# Mutating a minibinder against a bacterial peptidase A2 protein

Our target was a bacterial peptidase A2 domain-containing protein, or possibly one domain of it: MELSRVSGRLTGPTGRSERVELLVDTGATLLVIPHDLAERLDVAPLRTQPVVIAGGQRDIWPVGEVRLAVNGQEVTTPCFIAPGGPALLGAVALESLFLAVDPVARRLIPVEGFVG

Our starting binder had 89 residues: SRALRFWLEEIEPGFRSQLELIPDPEVRERKVREVREALRTLSPGELERRLEEIAREAAAHVPDPEKARRAEGFIRFMFKAVRREAARQ

Here is the predicted structure of the unmutated complex.
């Protein structure tokens, strides 16, 4: 899967906000942010979650919540808080924003929601 | 206490995962016990100081210096969550 980058804004519970580059990665379950960024945004862990990271190695990472804005859409979404590495825009966050990857244009495009 | 329950149920598994970097399992379990005791017995101000000591000492047992530094930072981040919970009480 080809990865692309998009600009987003993350806002923590105390109102601290940063613009970040997000690597779009539909293989990631949740939005992923490094712990340094979480700390700067006052995002605290609410619990921990077993994860499988790149290469198949297992770990247990904190999970928090953060407000995410991309392309004029905004949502509060759960996030993994990683020991390091880039911020990843994962599947749950994309679906919650009602955005999908257009593989031809290589952009995020709006999509409809489904209620079964 | 609420902070101890929060730690035991939600955060400690992540702390234990970081402690796997420490070769000696007796040291790992001692650090777990030290955090639990601190949460059970100390005021918020005393707790902050004690948790900083525990993070530093845990990292000192990690053989690789780069991994030690990264583990210490991540452990301190997790301790911040439980310190905030303790301060609410």
């Amino acid at each position: 899967m080809e990865l692309s980058r998009v600009s987003g804004r993350l806002t923590g519970p105390t109102g601290r906000s940063e613009r970040v580059e997000l690597l779009v990665d539909t293989g990631a379950t949740l939005l992923v942010i490094p712990h340094d960024l979480a700390e700067r945004l006052d995002v605290a862990p609410l619990r921990t979650q077993p994860v499988v990271i790149a290469g198949g190695q297992r770990d247990i990472w904190p999970v928090g919540e953060v407000r995410l804005a991309v392309n004029g859409q905004e949502v509060t979404t759960p996030c993994f808080i990683a020991p390091g590495g880039p911020a990843l825009l994962g599947a749950v966050a994309l679906e919650s924003l009602f955005l999908a990857v257009d593989p031809v244009a290589r952009r995020l495009i709006p999509v409809e929601g489904f209620v079964g | 206490s609420r902070a101890l329950r929060f730690w035991l149920e939600e955060i400690e598994p992540g702390f234990r995962s970081q402690l796997e970097l420490i070769p000696d399992p007796e040291v790992r379990e001692r650090k777990v016990r030290e955090v639990r005791e601190a949460l059970r017995t100390l005021s918020p101000g005393e707790l902050e100081r004690r948790l900083e000591e525990i993070a530093r000492e845990a990292a000192a047992h990690v053989p690789d210096p780069e991994k030690a530094r990264r583990a210490e930072g991540f452990i301190r981040f997790m301790f911040k969550a439980v310190r905030r919970e303790a301060a609410r009480q």

Let's begin with the site. The binder's first helix lay against target strand residues Leu46 to Thr48, Asp59 and Ile60. Its fourth helix covered a largely nonpolar patch formed by the target's His35, Ala38, Pro45, Pro62 and Ile81 to Pro83, with Glu39 alongside.

Every structure and every change in binding here came from prediction, with nothing measured. Each mutant was made from the best design so far, which we'll call the template.

## Mutant 1

Three binder mutations came together: proline 13 to threonine, glycine 14 to tryptophan and phenylalanine 74 to valine. Pro13 had rested on target Ile60, Gly14 had grazed target Thr48 and Ile60, and Phe74 had sat against target His35, Pro62, Ala82 and Pro83.

Against the template, the trio was predicted to make a far poorer binder. No reliable bound arrangement emerged. Losing the aromatic ring may have left a gap, but we can't separate that from the other mutations.

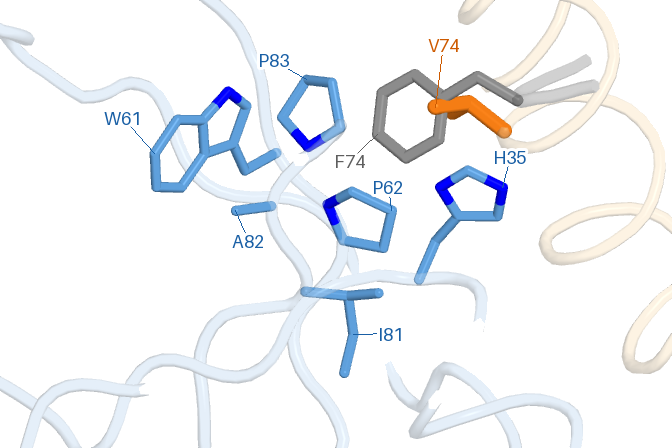
Phenylalanine 74 to valine, with the old side chain gray, the new one orange, and target residues including His35, Pro62 and Pro83 blue. Dashes in these pictures mark polar contacts in a single prediction; the discussion ignores those that don't recur across predictions.

## Mutant 2

Next came arginine 84 to histidine. The arginine had only brushed target Asp42, Val43 and Ala44.

Predicted binding held about level, and the template stayed. Histidine settled against target Ala44, a contact probably too peripheral to matter much.

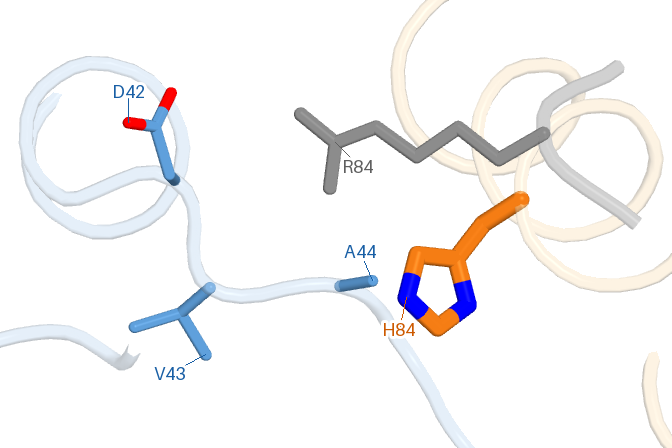
Arginine 84 to histidine, beside target Asp42, Val43 and Ala44.

## Mutant 3

This mutant changed glutamate 10 to aspartate. The glutamate had leaned on target Arg47 and hydrogen-bonded through its backbone to target Thr48.

The computed call was better binding, and this became the template. Aspartate kept those interactions, while binder Ile11 gained target Pro45 and binder Phe6 left target Leu46. The same charge on a shorter side chain may have let the helix seat more favorably.

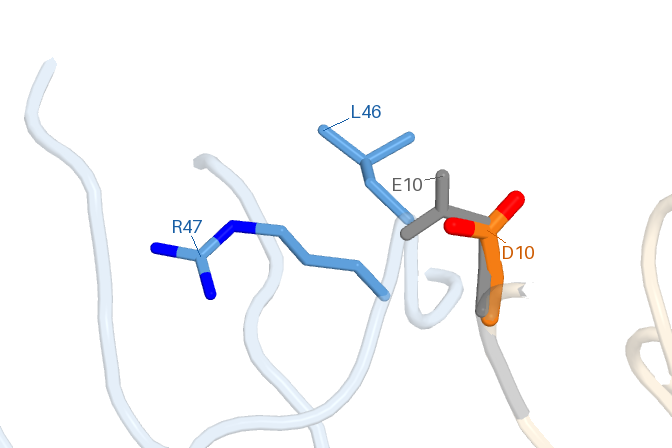
Glutamate 10 to aspartate, beside target Leu46 and Arg47.

## Mutant 4

Here we had serine 17 to valine, phenylalanine 77 to tryptophan and arginine 84 to isoleucine. Ser17 had hydrogen-bonded to target Asp59 and touched Ile60. Phe77 had nestled among target His35, Ala38, Glu39, Pro45, Pro62 and Ile81, while Arg84 had skimmed target Asp42 and Ala44.

These mutations were predicted to leave the binder much weaker than the template. It found no convincing placement. A lost hydrogen bond or an oversized ring could have contributed, though neither was isolated.

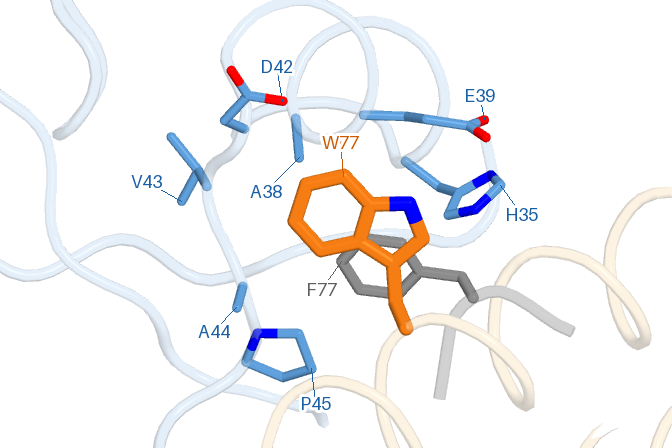
Phenylalanine 77 to tryptophan, among target residues including His35, Ala38, Glu39 and Pro45.

## Mutant 5

Now consider serine 17 to lysine. The serine had offered its hydroxyl to target Asp59 while lying against Ile60.

Modelled binding worsened. Lysine touched both target residues but made no hydrogen bond, nor the salt bridge you might expect with aspartate. Its long side chain probably suited this close approach poorly.

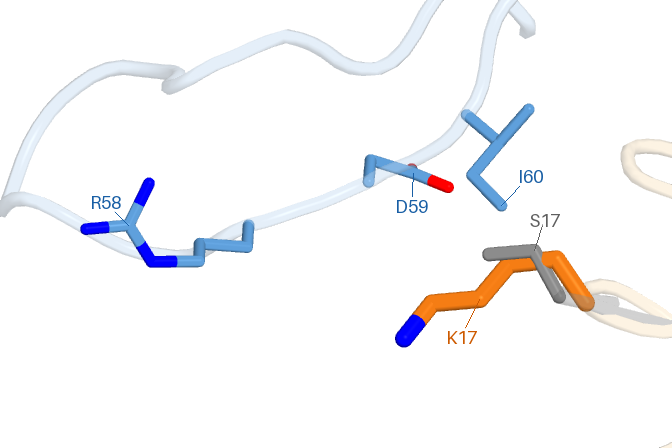
Serine 17 to lysine, beside target Arg58, Asp59 and Ile60.

## Mutant 6

This one combined phenylalanine 74 to tryptophan, lysine 80 to arginine and alanine 81 to valine. Phe74 had covered target His35, Trp61, Pro62 and Ile81 to Pro83. Lys80 had formed a salt bridge with target Glu39, and Ala81 had met target Pro45.

The prediction: far worse binding. There was no trustworthy complex to inspect. Three larger side chains may have crowded the fourth helix away from the target.

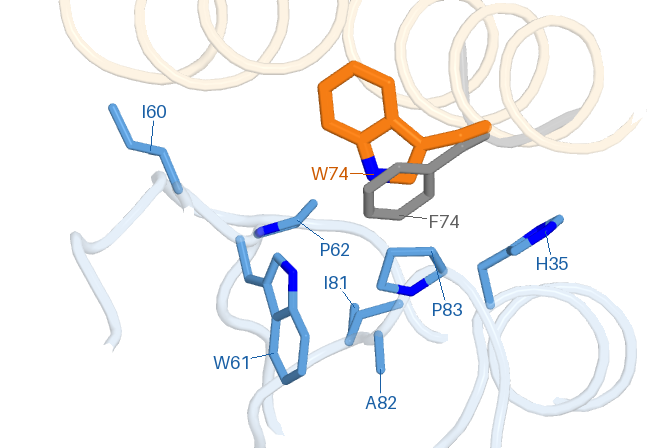
Phenylalanine 74 to tryptophan, laid onto the earlier design's pose, near target His35, Trp61, Pro62 and Pro83.

## Mutant 7

Back on the first helix came isoleucine 11 to leucine. The isoleucine had contacted target Pro45 and Arg47.

Compared with the template, this was predicted to be a poorer binder. Leucine kept only Pro45, and binder Phe74 lost target Trp61. Moving the side chain's branch seems to have cost packing along the target strand, with nothing in return.

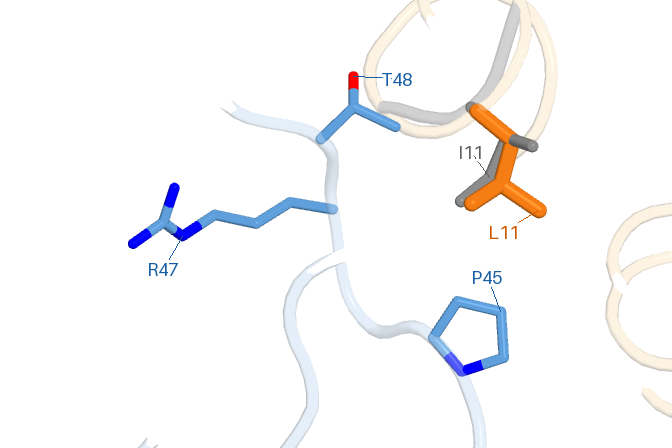
Isoleucine 11 to leucine, beside target Pro45, Arg47 and Thr48.

## Mutant 8

Then we had alanine 81 to tryptophan. The alanine's methyl group had rested on target Pro45.

Computed binding declined. Tryptophan spread across target Asp42 to Pro45 and binder Lys80 packed against target Glu39, but binder Ile11 lost target Arg47. The bulk may have shifted the binder, outweighing the added contact.

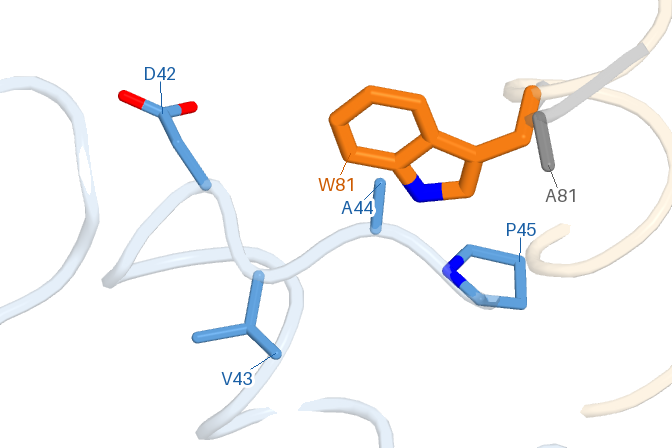
Alanine 81 to tryptophan, beside target Asp42, Val43, Ala44 and Pro45.

## Mutant 9

This mutation was aspartate 10 to tyrosine. The aspartate had lain against target Arg47, its backbone bonded to target Thr48.

The call was much weaker predicted binding. Tyrosine made the same contacts, so they don't explain the drop. Perhaps a negative charge beside that arginine mattered, since both glutamate and aspartate had supplied one.

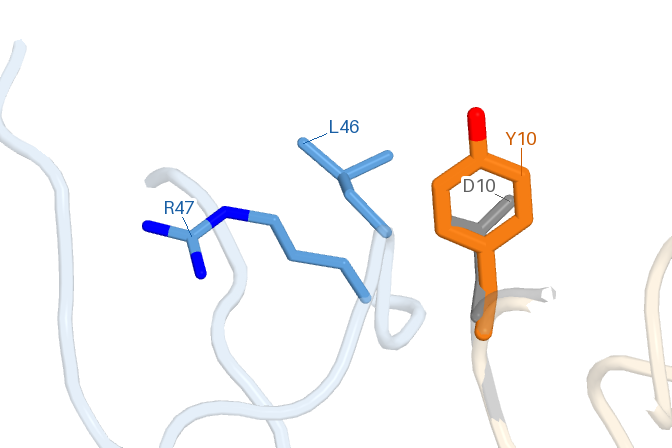
Aspartate 10 to tyrosine, beside target Leu46 and Arg47.

## Mutant 10

Here phenylalanine 74 to tryptophan appeared alone. The phenyl ring had been surrounded by target His35, Trp61, Pro62 and Ile81 to Pro83.

Against the template, the mutation was predicted to leave a far poorer binder. No dependable binding geometry remained, so this change alone could have accounted for mutant 6. The patch probably fitted phenylalanine too closely to accept a double ring.

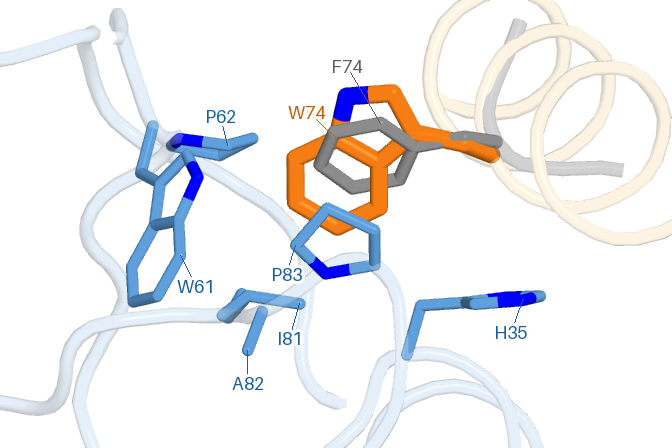
Phenylalanine 74 to tryptophan, among target residues including His35, Pro62, Ile81 and Pro83.

## Mutant 11

Next was serine 17 to threonine. Recall that the serine had hydrogen-bonded to target Asp59 and touched Ile60.

Predicted binding worsened. Threonine preserved both interactions, while binder Phe6 regained target Leu46 and binder Phe74 lost target Trp61. Taken with the lysine result, this suggested that size mattered even with the hydrogen bond intact.

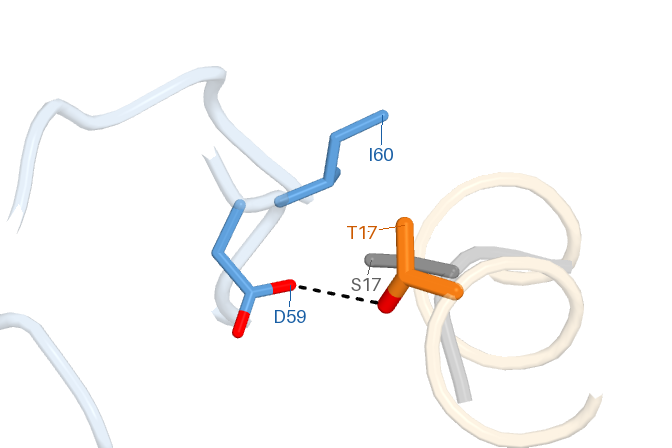
Serine 17 to threonine, beside target Asp59 and Ile60.

## Mutant 12

One position along came glutamine 18 to glutamate. The glutamine had made glancing contact with target Asp59.

The computed verdict was no real difference, so the template stood. Glutamate grazed target Pro83, binder Ser17 gained a hydrogen bond to target Ile60's backbone, and binder Phe74 lost target Trp61. Position 18 was probably too marginal to contribute much.

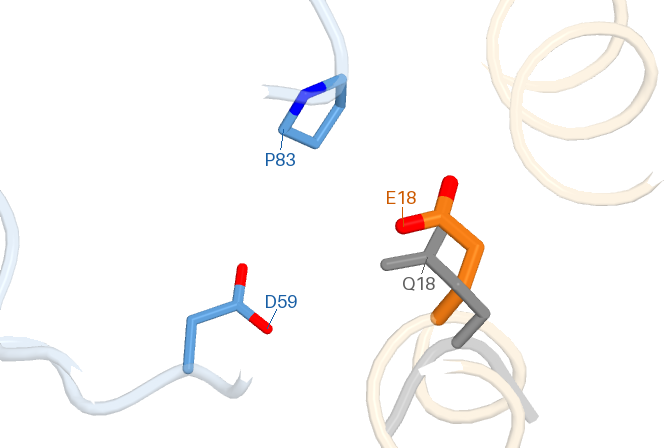
Glutamine 18 to glutamate, with target Asp59 and Pro83.

## Mutant 13

On the fourth helix we had arginine 70 to glutamate. The arginine had made no consistent contact with the target.

This was predicted to bind better than the template and replaced it, carrying Asp10 along. Glutamate packed against target Pro83, although binder Phe74 lost target Trp61. The added packing may have extended the interface, and the charge reversal might also have helped, though no salt bridge appeared.

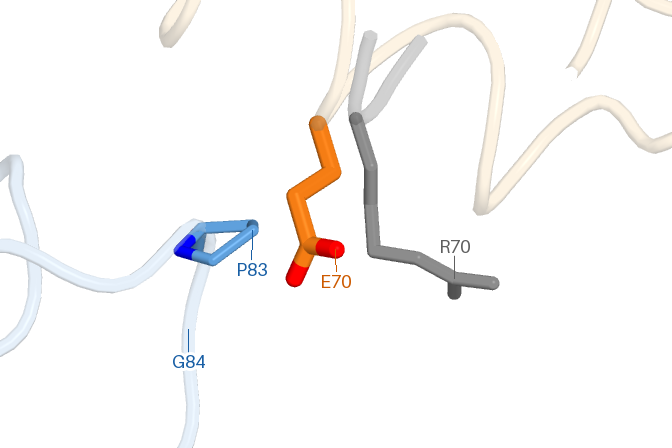
Arginine 70 to glutamate, beside target Pro83 and Gly84.

## Mutant 14

Now take isoleucine 11 to methionine. The isoleucine had spanned target Pro45 and Arg47.

Modelled binding held roughly steady, and the template kept isoleucine. Methionine retained target Pro45 and traded Arg47 for Thr48. Unlike leucine, this flexible chain found a replacement contact, which may have compensated.

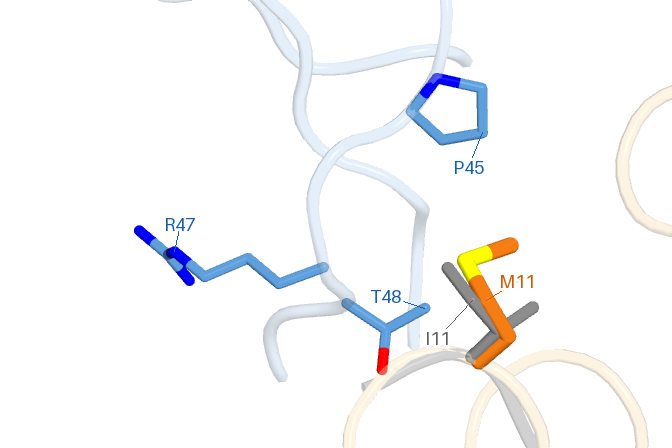
Isoleucine 11 to methionine, beside target Pro45, Arg47 and Thr48.

## Mutant 15

This mutant changed phenylalanine 77 to tyrosine. In the template, the ring had touched target His35, Ala38, Glu39, Pro45 and Ile81.

The prediction: essentially unchanged binding, so phenylalanine stayed. Tyrosine kept those contacts, reached target Pro62 and hydrogen-bonded to target Val43's backbone. That bond may only have repaid the cost of stripping water from the hydroxyl.

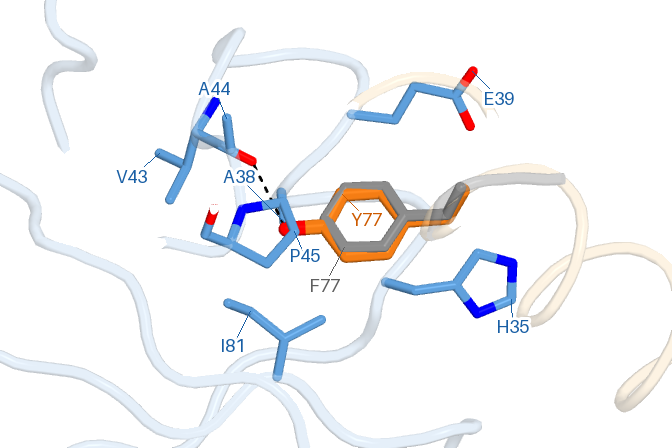
Phenylalanine 77 to tyrosine, among target residues including His35, Glu39, Val43 and Pro45.

## Mutant 16

Here the mutations were glycine 73 to serine, lysine 80 to asparagine and arginine 83 to glutamate. In this template, Gly73 had scarcely reached target His35, Lys80 had only brushed target Glu39, and binder Arg83 had lacked a steady target partner.

Together they were predicted to make a better binder, which became the template. Ser73 hydrogen-bonded to target His35, Asn80 still only brushed target Glu39, and binder Glu83 had no lasting contact. The new bond was a plausible contributor, but no mutant tested it alone.

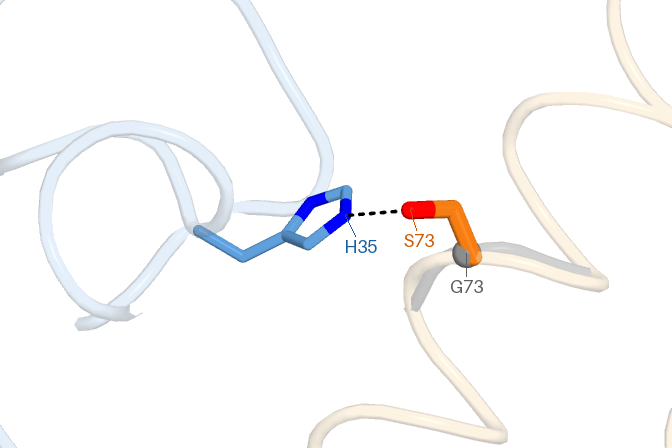
Glycine 73 to serine, beside target His35.

## What the predictions favored

The best design was mutant 16, carrying Asp10, Glu70, Ser73, Asn80 and Glu83. It was predicted to bind far better than the start, with a confidently modelled interface.

Here was its sequence: SRALRFWLEDIEPGFRSQLELIPDPEVRERKVREVREALRTLSPGELERRLEEIAREAAAHVPDPEKAREAESFIRFMFNAVEREAARQ

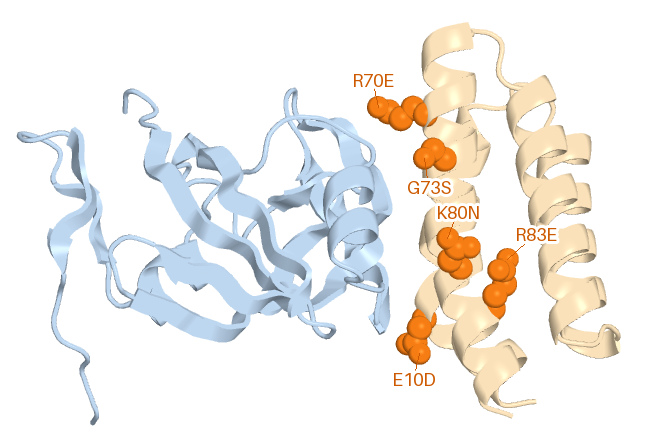
The whole final complex, with the target pale blue, the binder pale orange, and side chains that differ from the start as orange spheres.

So what did this target want? On the binder's first helix, the predictions favored a short acidic residue at position 10, beside target Arg47, with its backbone bonded to target Thr48. They favored isoleucine or methionine at 11, against target Pro45, and a small serine at 17, bonded to target Asp59. Binder Pro13 rested on target Ile60.

On the fourth helix, they favored phenylalanine at 74 and phenylalanine or tyrosine at 77 to cover the nonpolar patch, with Met78 on target Pro62 and a small alanine at 81. Around that core, they favored glutamate at 70, against target Pro83, and possibly serine at 73, bonded to target His35.

The predictions argued against tryptophan at binder positions 74 and 81, tyrosine at 10, leucine at 11, and lysine or threonine at 17. Overall, they favored keeping the aromatic core close to its original size and adding modest polar side chains around its edge.